User: The target is a PadR family transcriptional regulator from Mogibacterium: MKNDKLSGNTEMLVLNLLNEKDMYGYEIIATLRQRSENVFDLKTGTLYPLLHQLEKKKYLKAYEQEVGGKRRKYYSITALGRAFVKEKELQWKVYMKAVNQVIDGK

The starting antibody Fv is: VH: QVQLVQSGAEVKKPGSSVKVSCKTSGGTDTEYEINWVRQAPGQGPEWMGRVDPNDGDTNYAQKFQGRITITADKSTSTAYMELSSLTSEDTAIYYCAREDLGWGWGALDYWGQGTLVTVSS VL: QSVLTQPPSASGTPGQRVTISCSGSSSNIGDYYVNWYQHLPGTAPKLLMSSDDDRPSGVPARFSGSKSGTSASLAISGLRSEDEADYYCASAGDDDVGLVFGGGTKLTVL

A model of the two together, with the target as the first chain:
């Protein structure tokens, strides 16, 4: 069983960015890297399979938009995806609280 | 116009290595990866691996792990594929191809002309 | 052996409609987009269709793509002599292979 909790957190982070605006795949990589100050450095070989899985789960959908004579494939979060993000953020907050209580010796 | 130009044909002995170059010109995009695909006589194309020229990150097909090295030199817009421990089964035409990261998912929008590598004993 | 299955040949006369099939599995075509490539011998291969049915800029409208389940199809309407070429389908896979290809279809224009 590989990084299921880490994988779920990656889904949450990607969908959270798309909750702000629609993005194409490489834009997601760049935004996540910049916003996390290089802590989260997703590679295309990780991101594109993840985007496929999220599309299959109906958490996002893709569309084409032409900008400056170049076609881009954009991703848009769905209502189901927004619900998933909200649930995952609550789970993450519960997990962080539990970890901090152990570290702090509550 | 984006163009990929590969190095010339090579004849190699079994056990040796080959290094094929692929120079990209005519475009201003920096959001792409270079893929390597080969086609042996009578066979369909076979994906070998890819490199992100911006940071050197690579992915290799499991079949070639341990014998393939793909690199990129961003300053010259040139990617390289090196295949070691050659056998006659490595005789093929080797292509480089550009994957546009705006599309993702392996759409190879521009291809090189191909490099014939012949491995003969 | 090629992971995706294509008929080795197809033919038609000018003006006809021709289809080329591409058969895969749930781990490739069923889960991932299909791309099509046209290869004229002596030239570099060319991206003909992307994302199952998207036609890249500069590709004539007489080319179209479709997908149903684990099968994809390339259709060429109004067949012309310059369409004589090899055609390959491709898709990503679930494993670490990256891309998988069909064996190719040689199209002859009679």

Where is the site?

Expert: It spans helices (Tyr26, Thr44, Tyr48, His52, Lys56), strands (Glu64, Lys70 to Lys73) and nearby loops. Unprefixed residues are the target's, H: and L: mark the binder's heavy and light chains, and numbering is sequential along each chain. All structures and binding outcomes here are computer predictions, not measurements.

User: The first trial is H:W105Y in CDR-H3. The start has no reliable pose, so no contacts to go on. Is predicted binding improved?

Expert: No, it declines. The smaller aromatic yields no reliable pose either, so contacts offer no explanation.

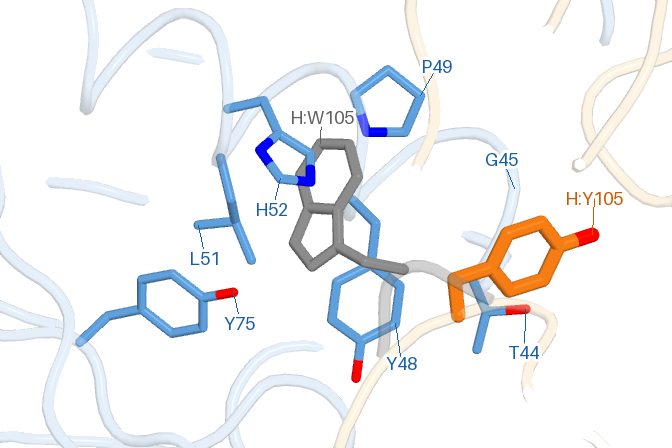
H:W105Y near target Thr44, Gly45, Tyr48 and Pro49, with the old side chain gray, the new orange and target residues blue. These views use one predicted model apiece and draw its polar contacts as dashes; some don't hold up in repeat predictions, and the text doesn't count them.

User: What does H:D29N in CDR-H1 do to the modelled strength of the complex?

Expert: It weakens it. With this charge removed, the placement stays uncertain.

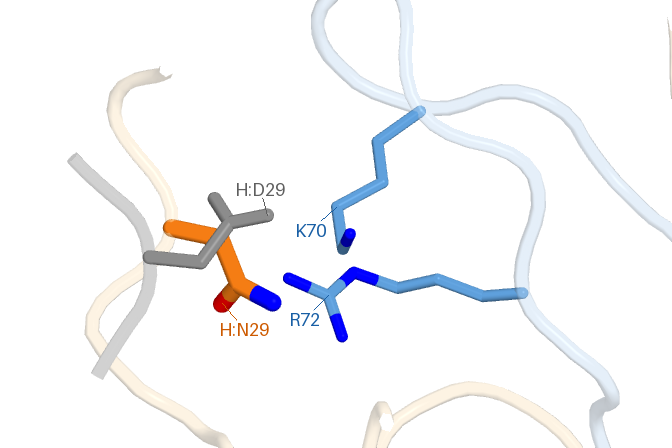
H:D29N with target Lys70 and Arg72.

User: With H:D29N plus H:D52S and H:N54D in CDR-H2, is the binder predicted to hold on as well as before?

Expert: No, less well, again without a dependable pose. The start remains the incumbent, our running best.

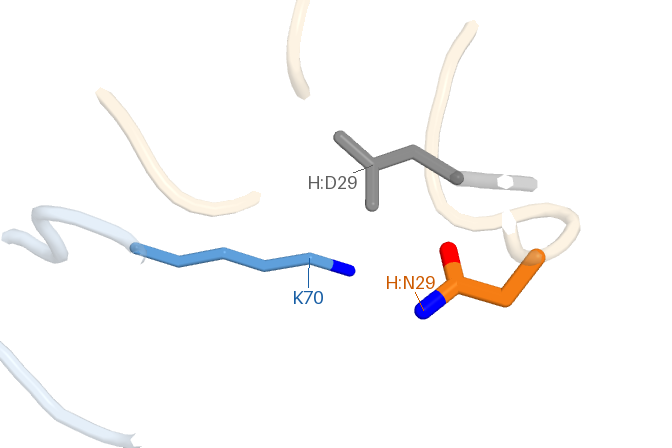
H:D29N with target Lys70.

User: If we combine H:D29N, H:N54D and, in CDR-L3, L:A92I, is the predicted hold any different?

Expert: Yes, it holds on better, and all three swaps enter the incumbent. A credible pose appears: H:Asp54 hydrogen-bonds to Tyr26, H:Asn29 grazes Lys70, and L:Ile92 makes no lasting contact. No single swap can take the credit.

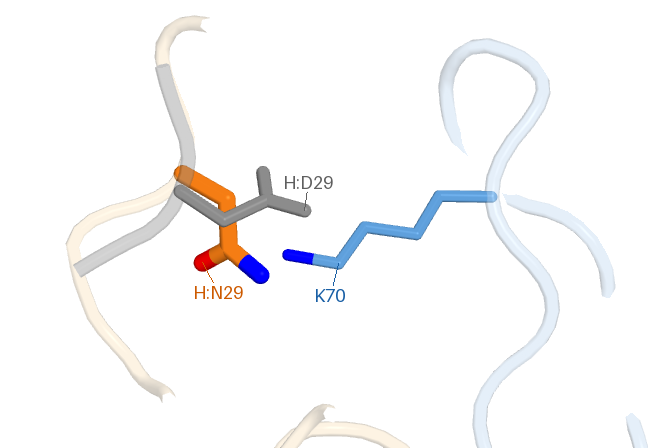
H:D29N beside target Lys70.

User: H:Asn29 only grazes Lys70, while H:Trp105 lies against Thr44, Gly45 and Tyr48. Does H:N29E with H:W105T improve predicted binding over the incumbent?

Expert: No, it falls sharply, and the pose becomes unreliable. Threonine probably cannot cover the surface that tryptophan's broad ring does, though H:Glu29 may contribute.

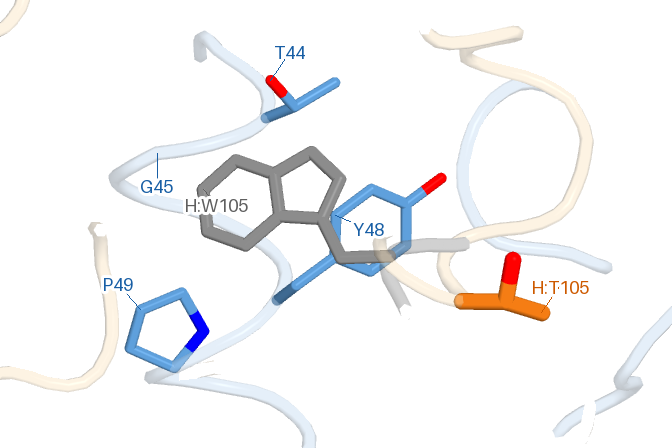
H:W105T with target Thr44, Gly45, Tyr48 and Pro49.

User: In CDR-L1, L:Tyr32 rests on His52, and L:Tyr33 hydrogen-bonds to Glu64 and leans on Lys73. What do L:Y32K and L:Y33H do to the modelled complex?

Expert: They weaken it greatly, leaving no trustworthy pose. Lysine lacks a ring and histidine has less reach than tyrosine, so either could be responsible.

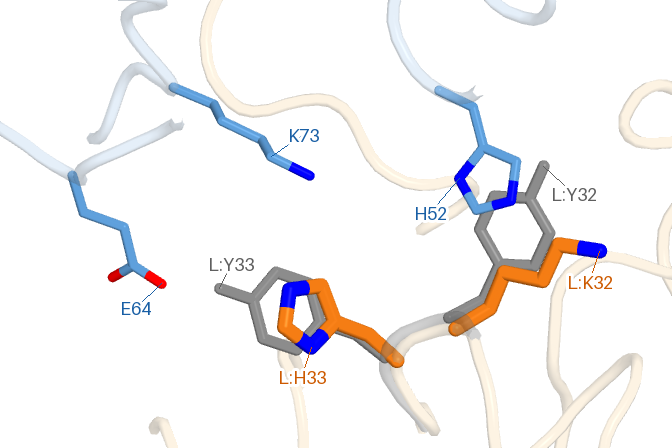
L:Y32K and L:Y33H laid onto the earlier pose, with target His52, Glu64 and Lys73.

User: H:Glu33 in CDR-H1 hydrogen-bonds to Thr44. In CDR-H3, H:Asp100 brushes Lys70, and H:Leu101 packs against Tyr26 and Tyr48, its backbone bonding to the latter. Does the predicted hold survive H:E33I, H:D100E and H:L101D?

Expert: No, it is far weaker, with no settled pose. Isoleucine cannot make that side-chain hydrogen bond, and aspartate puts a charge against two aromatic rings. Both are plausible causes.

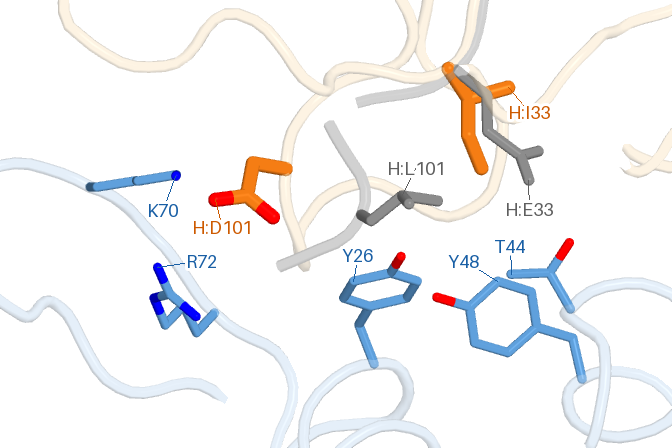
H:L101D and H:E33I laid onto the earlier pose, with target Tyr26, Thr44, Tyr48, Lys70 and Arg72.

User: L:Asp31 in CDR-L1 touches His52 and forms a salt bridge with Lys56. If we pair L:D31G with H:E33Q, at the Thr44 contact, does the predicted hold change?

Expert: Yes, it loosens, and the pose is uncertain. Glycine gives up the salt bridge and glutamine may be a poorer partner for Thr44, but their effects are not separated.

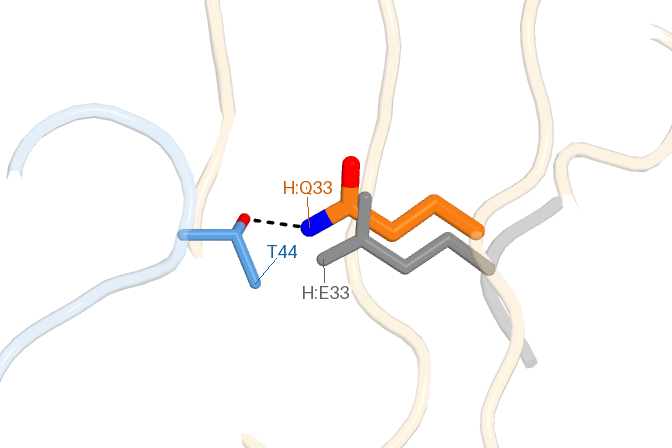
H:E33Q with target Thr44.

User: Does L:D31K alone, at that same salt bridge, improve predicted binding?

Expert: No, it declines, with no convincing pose. In this background, a positive charge facing Lys56 may be costly.

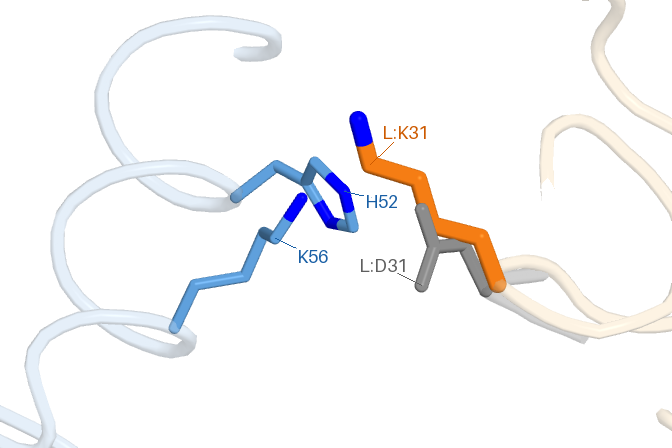
L:D31K laid onto the earlier pose, with target His52 and Lys56.

User: H:Glu99 in CDR-H3 has no steady target contact. What does H:E99D together with L:D31K do to the modelled complex?

Expert: It strengthens it, and both are kept. L:Lys31 bonds to His52 through its backbone. H:Leu101 gains packing on Thr44, H:Trp105 on Pro49 and L:Tyr33 on His52, while L:Asp54 stops packing on Arg71. Since L:D31K alone lost ground, H:E99D makes the difference. It has no steady contact itself, so the shorter side chain may help by reshaping the loop.

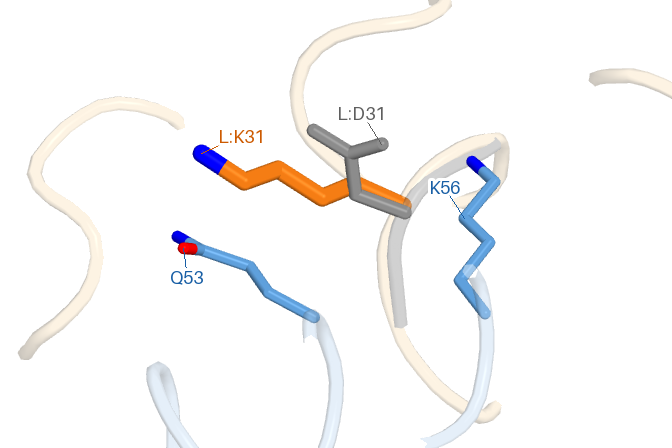
L:D31K with target Gln53 and Lys56, the old binder laid onto the new pose.

User: H:Asp52 hydrogen-bonds to Tyr26. With H:D52S, is the binder predicted to hold on as well?

Expert: Yes, and even better, so it becomes the incumbent, although serine makes no steady contact. Removing a charge from this acid-rich loop may outweigh the lost bond. The earlier losing trial with this swap had a different background.

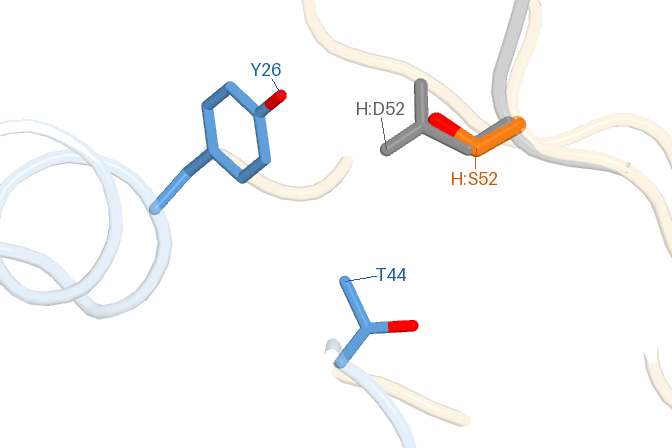
H:D52S with target Tyr26 and Thr44.

User: H:Asp54 also bonds to Tyr26. If we swap in H:D54G, is the predicted hold any different?

Expert: Not really, so the incumbent stays. The bond goes, as do the contacts of L:Tyr32 with His52 and L:Ser51 with Lys73, but H:Pro53 settles against Tyr26, perhaps compensating.

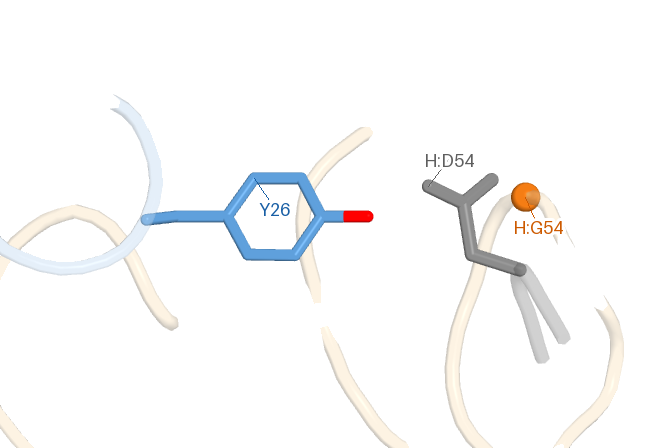
H:D54G with target Tyr26.

User: H:Pro53 in CDR-H2 and H:Ala107 in CDR-H3 lack steady contacts. L:Asp54 in CDR-L2 forms a salt bridge with Arg71 but sits near the like-charged Glu64. Do H:P53M, H:A107I and L:D54K improve predicted binding?

Expert: Yes, and all three carry forward, though none steadily touches the target. H:Asp55 gains a salt bridge with Arg33, and H:Trp103 trades packing on Glu64, Arg72 and Lys73 for a hydrogen bond to Glu64. Less repulsion from Glu64 could help, but no swap is isolated.

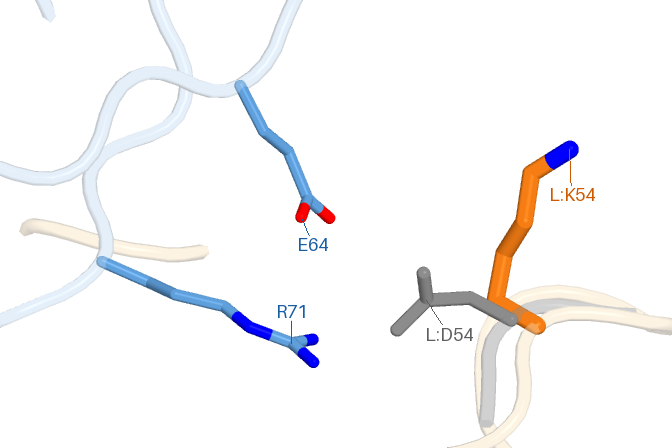
L:D54K with target Glu64 and Arg71.

User: L:Tyr32 now lies against Pro49 and His52. What does L:Y32D do to the modelled complex?

Expert: It weakens it greatly. Aspartate hardly reaches His52, and a new hydrogen bond from L:Tyr33 to Glu55 does not compensate. This patch probably needs a broad ring, which also fits the earlier loss involving lysine here.

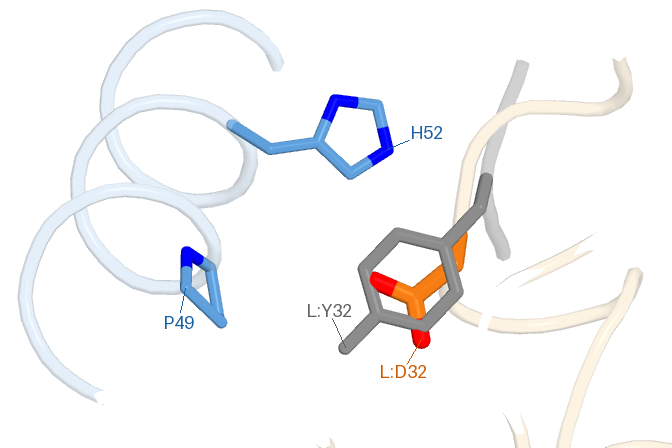
L:Y32D with target Pro49 and His52.

User: H:Asp57 in CDR-H2 rests on Lys43, and the L:Lys31 backbone bonds to His52. With H:D57N and L:K31D, is the predicted hold as good?

Expert: Yes, about as good, and the incumbent stands. Both contacts persist, and L:Asp31 touches Lys2 and regains the Lys56 salt bridge. L:Asp96 picks up Pro49, while H:Leu101 loses its packing on Tyr48. The changes may cancel out.

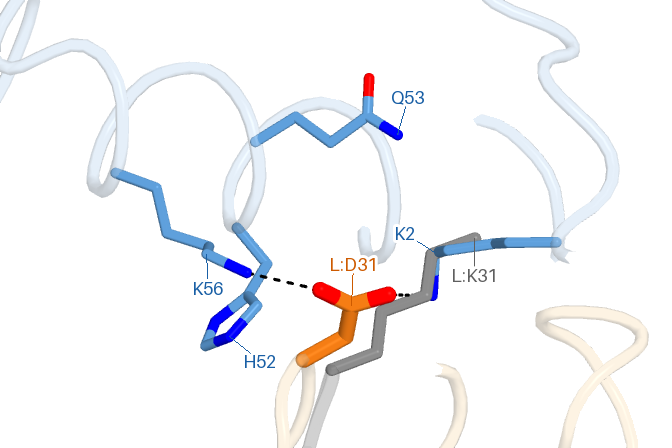
L:K31D with target Lys2, His52, Gln53 and Lys56.

User: H:Ser52 only skims Tyr26. If we swap in H:S52N, does the predicted hold differ?

Expert: Yes, it holds on better, and the swap is kept. Asparagine hydrogen-bonds to Tyr26, as aspartate did, but without the charge. That combination probably explains the order here: asparagine, then serine, then aspartate.

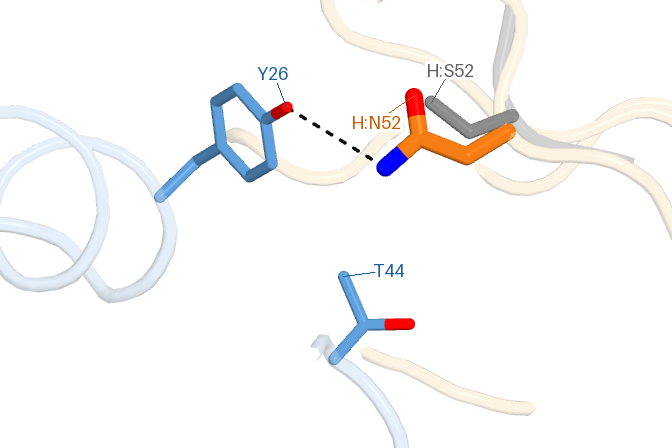
H:S52N with target Tyr26 and Thr44.

User: Which design is best overall?

Expert: This last one, with a confident modelled interface and far better predicted binding than the start: VH: QVQLVQSGAEVKKPGSSVKVSCKTSGGTNTEYEINWVRQAPGQGPEWMGRVNMDDGDTNYAQKFQGRITITADKSTSTAYMELSSLTSEDTAIYYCARDDLGWGWGILDYWGQGTLVTVSS VL: QSVLTQPPSASGTPGQRVTISCSGSSSNIGKYYVNWYQHLPGTAPKLLMSSDDKRPSGVPARFSGSKSGTSASLAISGLRSEDEADYYCASIGDDDVGLVFGGGTKLTVL

It carries H:D29N, H:D52N, H:P53M, H:N54D, H:E99D, H:A107I, L:D31K, L:D54K and L:A92I.

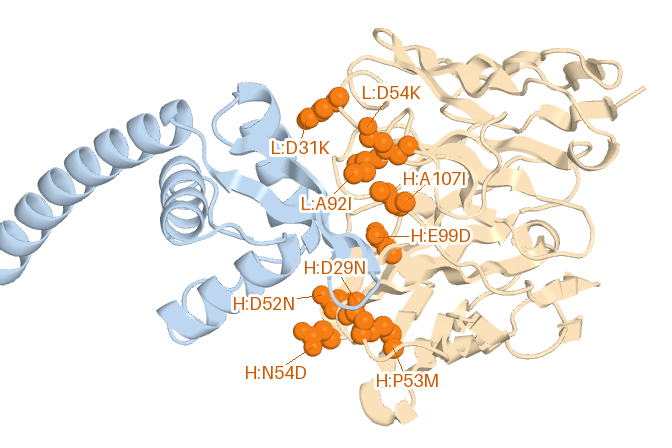
The final complex, with the target pale blue, the binder pale orange and side chains that differ from the start as orange spheres.

User: So what does this target want from a binder?

Expert: The predictions favor large nonpolar and aromatic side chains on its helices: H:Leu101 against Tyr26, Thr44 and Tyr48, H:Trp105 across Thr44, Gly45, Tyr48 and Pro49, and L:Tyr32 and L:Tyr33 on His52. Avoid small or charged replacements there, though only L:Tyr32 is tested alone in an established pose.

Around that core they favor hydrogen-bonding partners: neutral H:Asn52 for Tyr26, H:Glu33 for Thr44, H:Glu31 for Tyr24 and H:Trp103 for Glu64. The acid H:Asp55 pairs with Arg33 and Lys43, and the shorter acid is preferred at H:99, apparently for indirect reasons.

H:54 tolerates glycine, and L:31, which bonds through its backbone, can take either charge in a suitable background. Avoid judging a swap by salt bridges or hydrogen bonds alone, since several predicted gains come as one is lost.